Interviewer: The target is a bacterial DUF3870 domain-containing protein.

Target sequence: MKEIKTVYFISYAKLPNNTSAGALLDYIGLGLYIDYQSGMIEDVAITLLTDEAKLYLKDLMVGFNLHERPLDELVQRIEFHYHGMSQKAIIVVLKAVYERYCHWKKENPTI

Starting minibinder: SAEERFDAIKREYQRLAESGNATAEDYARVQEKLMALYESVDPSDQREKNRLGRRMMSVLEQIQKAIARENQ

Modelled complex:
């Protein structure tokens, strides 16, 4: 069995909802499975309504290297390829997950 | 414990879903309980925060679908 080198970070972000029928709070959850030695995103979990959107966004993110490339390159990939209503929220929560990972990595530099 | 509180909130969702009388507001209230529980876990305890976040994804998704159905 291969040694587990993956850590998991998840965050949730709230979407503003200003419909005249009433305020409904939408939340987007994004979880990243990260190889902490290489910086590779190995898997993605998303709270989205359709399986097709989940698979598409997963395909955009899996294989991106967080240590070797600036996060903005992944953000731009999502902006270019994913035009769903949740795009901005996904980017917000991606940045939140990245910040938590970076903080954890700084606290654990020798892992 | 956060695990016991999560289980209680999950059971509350299940009772609403089984009642036949739940409104979008009822489901939104349970959603807010889940998010409040998540926020109550100390950020420095990243392992527990990630564990809770992972466990709640399925329940949150079910709640969001229920809200969408009730608003049709």
């Amino acid at each position: 069995m291969k040694e587990i080198k993956t850590v998991y970070f998840i965050s949730y972000a709230k979407l503003p909802n200003n419909t005249s029928a009433g305020a409904l709070l939408d939340y987007i959850g994004l979880g990243l499975y990260i190889d902490y030695q290489s910086g590779m995103i190995e898997d993605v979990a998303i709270t989205l309504l359709t399986d097709e959107a989940k698979l598409y966004l997963k395909d955009l993110m899996v294989g991106f290297n967080l240590h070797e490339r600036p996060l903005d390159e992944l953000v731009q990939r999502i902006e270019f390829h994913y035009h769903g209503m949740s795009q901005k929220a996904i980017i917000v929560v991606l940045k939140a997950v990245y910040e938590r990972y970076c903080h954890w990595k700084k606290e654990n530099p020798t892992i | 414990s956060a695990e016991e509180r999560f289980d209680a909130i999950k059971r509350e969702y299940q009772r609403l879903a089984e009642s036949g009388n739940a409104t979008a507001e009822d489901y939104a209230r349970v959603q807010e309980k889940l998010m409040a529980l998540y926020e109550s876990v100390d950020p420095s305890d990243q392992r527990e925060k990630n564990r809770l976040g992972r466990r709640m994804m399925s329940v949150l998704e079910q709640i969001q679908k229920a809200i969408a159905r009730e608003n049709q």

Designer: All structures and outcomes here are computed, and none has been confirmed by experiment.

Interviewer: Would Q46->H, in the binder's third helix, change how it binds?

Designer: Yes, it is predicted to bind more strongly. Glutamine hydrogen-bonds to target R100, whereas histidine nestles against target F9, R100, H103 and W104 and hydrogen-bonds to H103. A flat, polar ring probably suits this aromatic patch. This variant becomes the current lead.

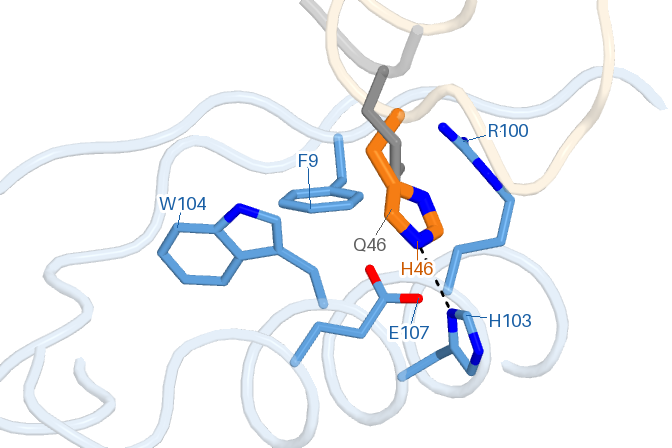
Q46->H with target F9, R100, H103, W104 and E107; the old side chain is gray, the new one orange and the target blue. Here and below, any dashes link polar atoms that lie close in one sampled model; the text counts only contacts that most of the models share.

Interviewer: Binder D26->E, in the second helix, would impair recognition. True?

Designer: Not true; predicted recognition stays steady. Neither acid keeps contact with the target, although binder H46 stops packing against target H103. We keep aspartate.

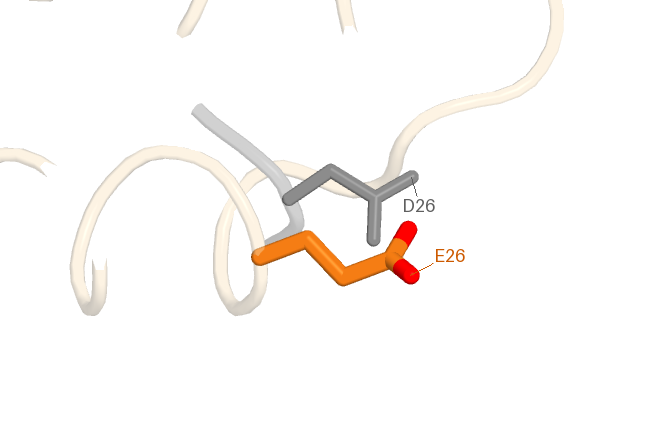
Binder D26->E, with no target residue close enough to draw.

Interviewer: What happens with P43->G, in a binder loop?

Designer: Little, in the prediction. Both residues only graze target R100, and proline stays.

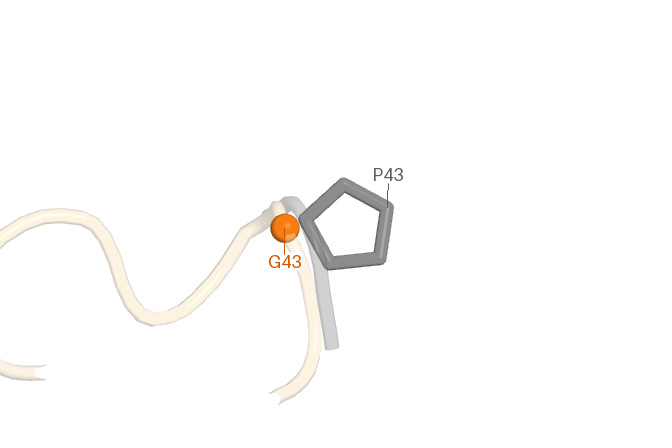
P43->G, with no target residue close enough to draw.

Interviewer: Would N71->S, at the third helix's end, make a difference?

Designer: Essentially none is predicted. Serine gives up a faint touch on target L24, which apparently contributes little. The current lead stands.

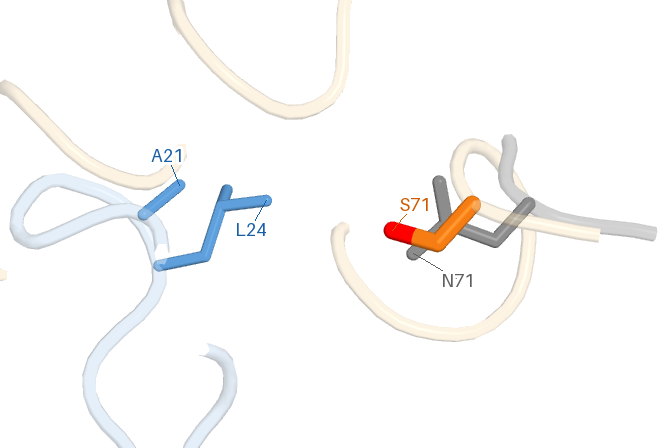
N71->S near target A21 and L24.

Interviewer: Y38->W, in the second helix, would impair recognition. True?

Designer: Not true; modelled recognition improves. Tyrosine lies against target Y12 and hydrogen-bonds to the backbone of target I10. Tryptophan loses that bond but covers both S11 and Y12, so its broader ring seems to more than compensate. It joins H46 in the current lead.

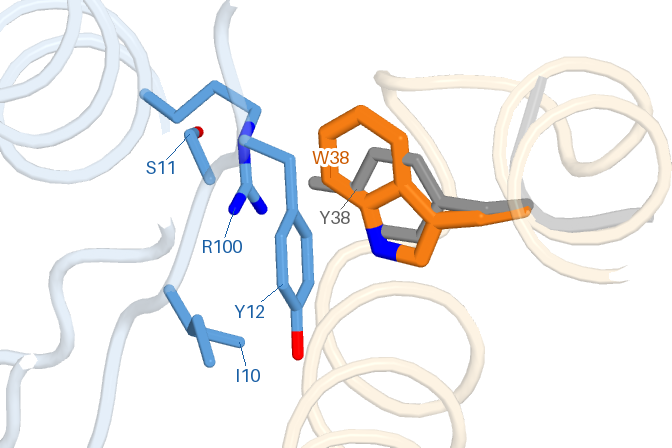
Y38->W with target I10, S11, Y12 and R100.

Interviewer: What happens if we go with G53->N, in the third helix?

Designer: Predicted binding gets much weaker, and no reliable bound arrangement emerges. Glycine's backbone hydrogen-bonds to target Y12, an approach that probably leaves no room for a side chain. Glycine stays.

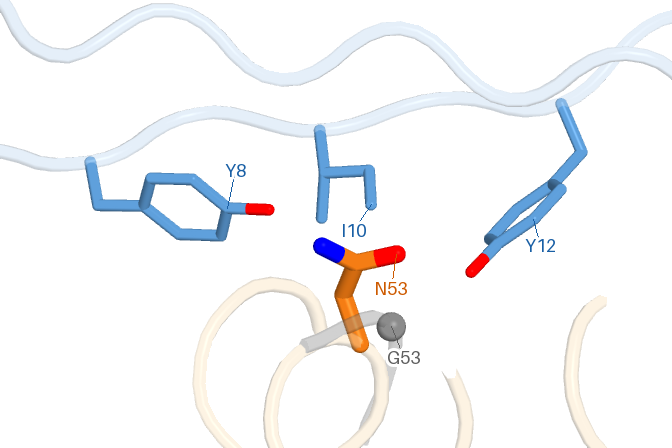
G53->N laid onto the earlier design's pose, with target Y8, I10 and Y12.

Interviewer: Would E70->A, late in that helix, alter binding?

Designer: Hardly, by the prediction. Neither residue has lasting contact with the target, and we keep glutamate.

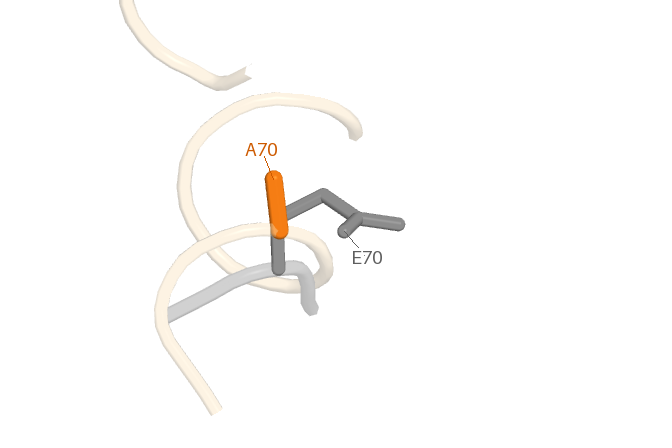
E70->A, with no target residue close enough to draw.

Interviewer: R55->K, in the same helix, would impair recognition. True?

Designer: Not true; computed recognition holds steady. The positive charge is preserved, and neither side chain engages the target consistently. Arginine remains.

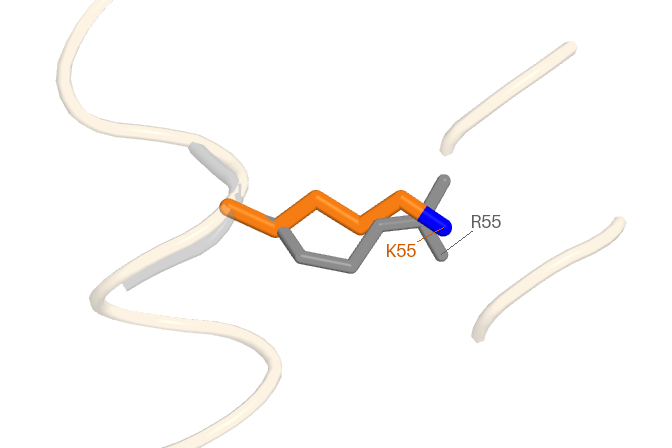
R55->K, with no target residue close enough to draw.

Interviewer: What happens with its neighbor, M56->A?

Designer: Predicted binding improves. Methionine rests on target Y12, while alanine only brushes it. Elsewhere, binder Q64 gains packing on target L25, but binder Q31 loses a hydrogen bond to that residue's backbone, and binder E32 nears the like-charged target D26. These contacts don't clearly explain the gain; perhaps less bulk lets the helix settle. A56 enters the current lead.

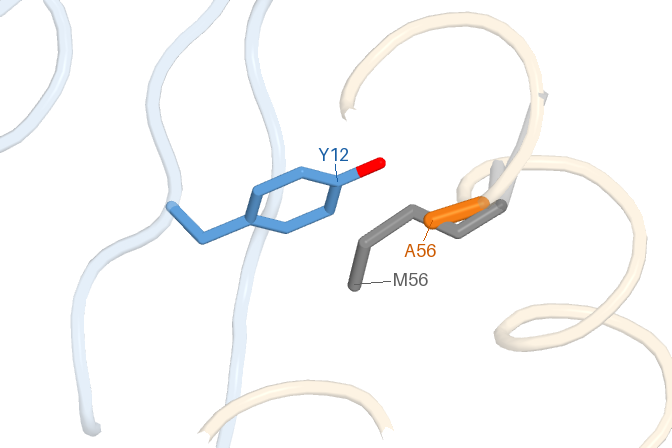
M56->A beside target Y12.

Interviewer: Would N50->Q, in the third helix, bind any differently?

Designer: Yes, far more weakly in the prediction. Asparagine hydrogen-bonds to target R100 and the backbone of target Y8 and I10, while packing on F9. Glutamine still touches F9 and R100, but of those bonds keeps only the one to I10. Binder H46 also loses target F9 and W104. The extra length probably puts the amide out of register, so asparagine stays.

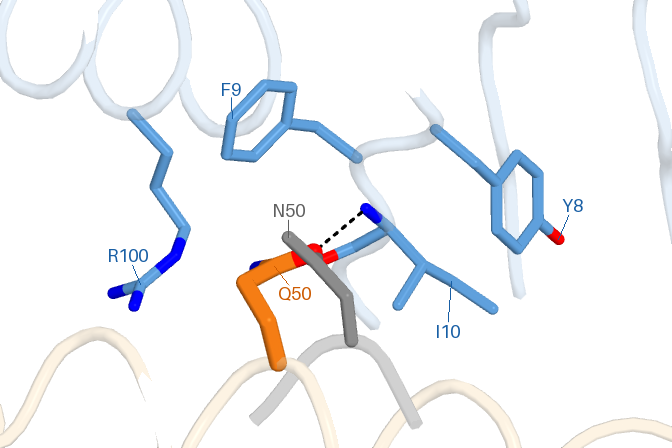
N50->Q with target Y8, F9, I10 and R100.

Interviewer: Q64->L, further along that helix, would impair recognition. True?

Designer: True, as modelled. Glutamine packs on target L25 and hydrogen-bonds to the backbone of target Y27. Leucine touches target L25, L48 and L49 but cannot make that bond, and binder Q31 and I67 lose packing on target Y27 and L25, respectively. The added hydrophobic contact apparently doesn't repay these losses. We keep glutamine.

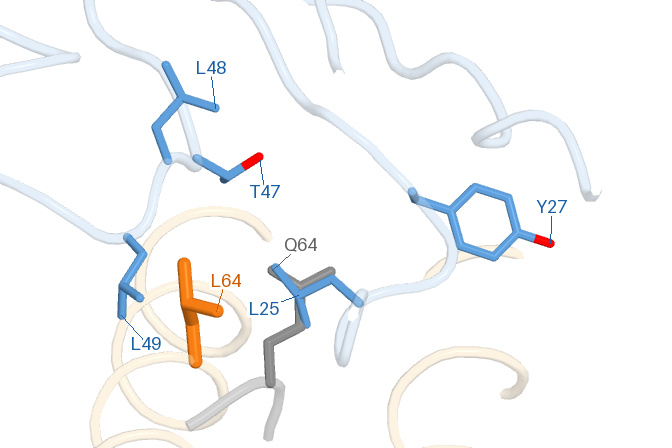
Q64->L with target L25, Y27, T47, L48 and L49.

Interviewer: What happens with M35->F, in the second helix?

Designer: Binding is expected to weaken. Both residues sit against target Y12 and Y27, so the contacts don't explain it. Flexible methionine may fit those tyrosines better than a rigid ring, and it stays.

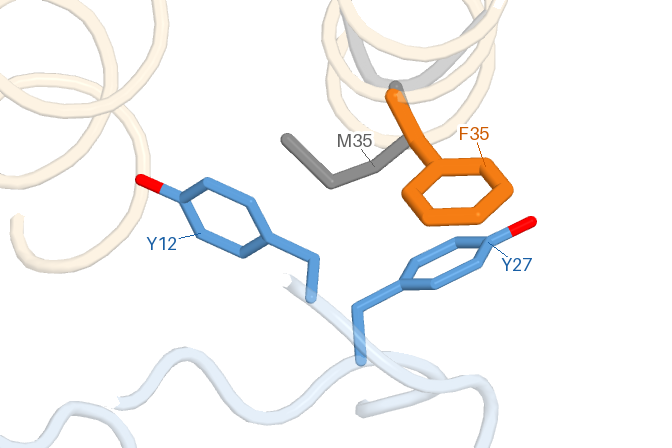
M35->F with target Y12 and Y27.

Interviewer: Would N50->R change binding?

Designer: Yes, it is predicted to be far weaker, with the binder's placement left uncertain. Like glutamine, arginine is probably too long to reproduce asparagine's bonds to the target backbone, and it would bring positive charge near target R100. The current lead is unchanged.

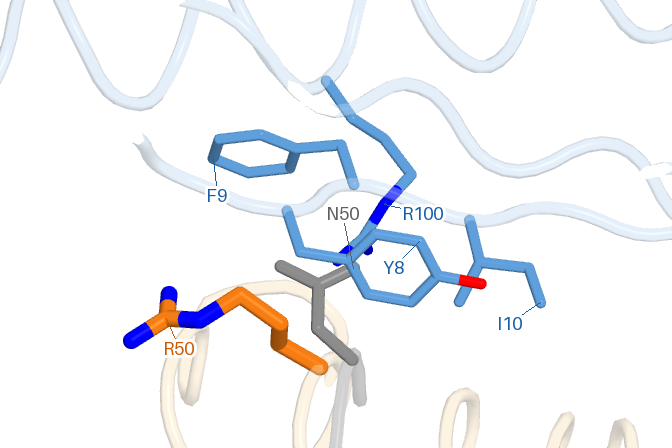
N50->R with target Y8, F9, I10 and R100.

Interviewer: R54->P, in the third helix, would impair recognition. True?

Designer: True, and severely in the prediction. Arginine lies against target Y8 and Y33 and hydrogen-bonds to Y33; proline retains only Y8. Despite some new packing elsewhere, binder N50 loses its bonds to the target backbone. Proline lacks the amide hydrogen a helix needs, so it may distort this stretch. Arginine stays.

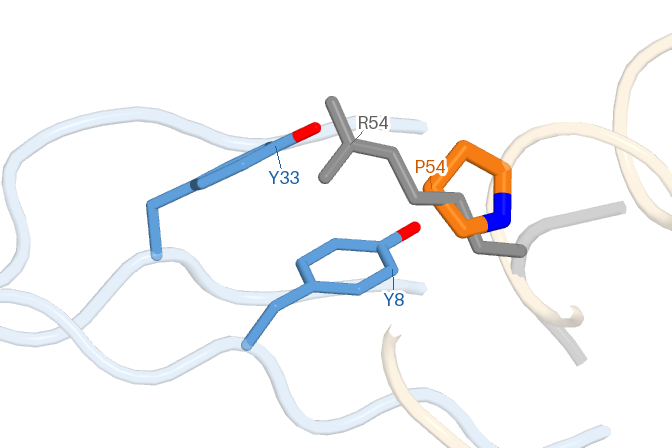
R54->P with target Y8 and Y33.

Interviewer: What happens if we go with W38->V?

Designer: Modelled binding gets weaker. Valine keeps target Y12 but loses S11. Together with the tyrosine comparison, that suggests this position rewards a broad surface. We keep tryptophan.

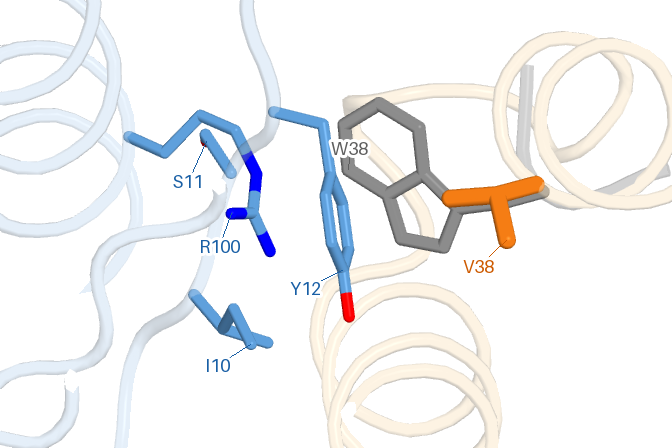
W38->V with target I10, S11, Y12 and R100.

Interviewer: Would K49->R, in the third helix, bind any differently?

Designer: Not appreciably, in the prediction. Both pack on target R100. Arginine brings like charges close, while binder E32 gains a salt bridge to target K14, and the effects may cancel. Lysine remains.

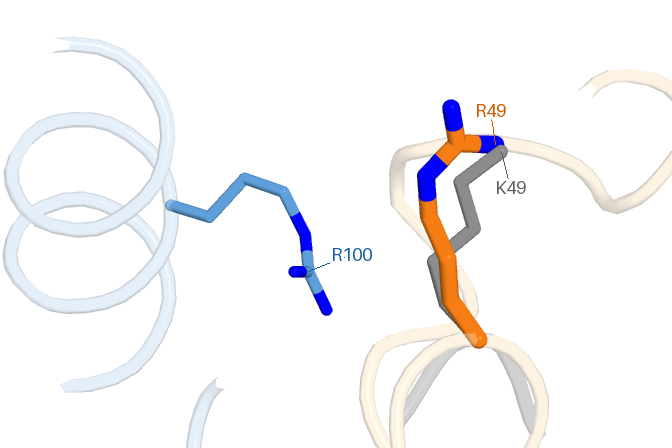
K49->R beside target R100.

Interviewer: M57->P, midway along that helix, would impair recognition. True?

Designer: True; predicted recognition falls sharply, and no dependable complex is found. Methionine spreads over target I10, G29, A45 and T47, and its backbone hydrogen-bonds to Y12. Proline probably both sacrifices that packing and kinks the helix. Methionine stays.

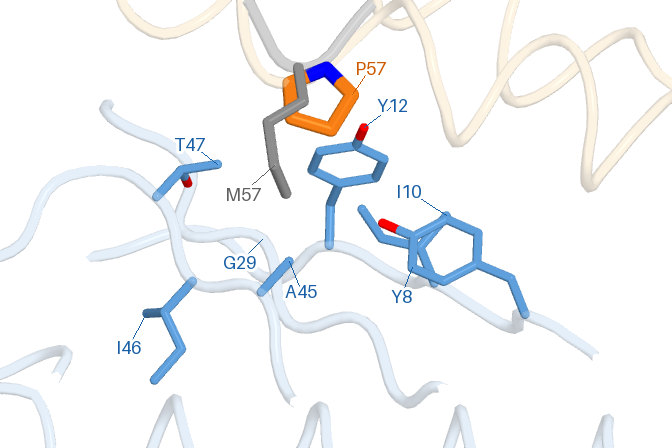
M57->P with target Y8, I10, Y12, G29, A45, I46 and T47.

Interviewer: Which design comes out best overall?

Designer: The one carrying Y38->W/Q46->H/M56->A. It is predicted to bind far better than the starting design, with a confidently modelled interface.

Its sequence: SAEERFDAIKREYQRLAESGNATAEDYARVQEKLMALWESVDPSDHREKNRLGRRAMSVLEQIQKAIARENQ

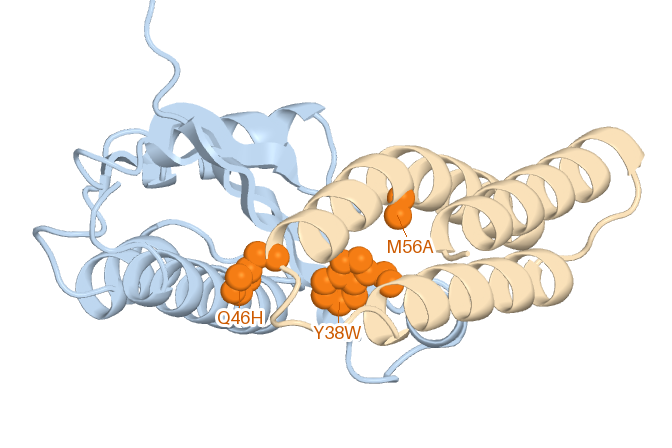
The final complex, with the target pale blue, the binder pale orange and side chains that differ from the start as orange spheres.

Interviewer: What does this target want from a binder?

Designer: The predictions favor a close fit between the binder's third helix and the target's strands. That means binder N50 bonding to the target backbone, glycine at 53, a small residue at 56, and R54 and M57 lying across the strands. Toward one end of that helix, H46 suits the patch around target F9, H103 and W104; toward the other, polar Q64 reaches the backbone of target Y27. From the second helix, they favor broad W38 and flexible M35 against target Y12.

Binder Q31, E32, L60, E61 and I67 also contribute contacts, including E61's salt bridge to target K54, but no mutation tests them. The swaps at binder positions 26, 43, 49, 55, 70 and 71 matter little. The predictions argue against longer side chains at 50, added bulk at 53, valine at 38, phenylalanine at 35, leucine at 64, and proline within the third helix.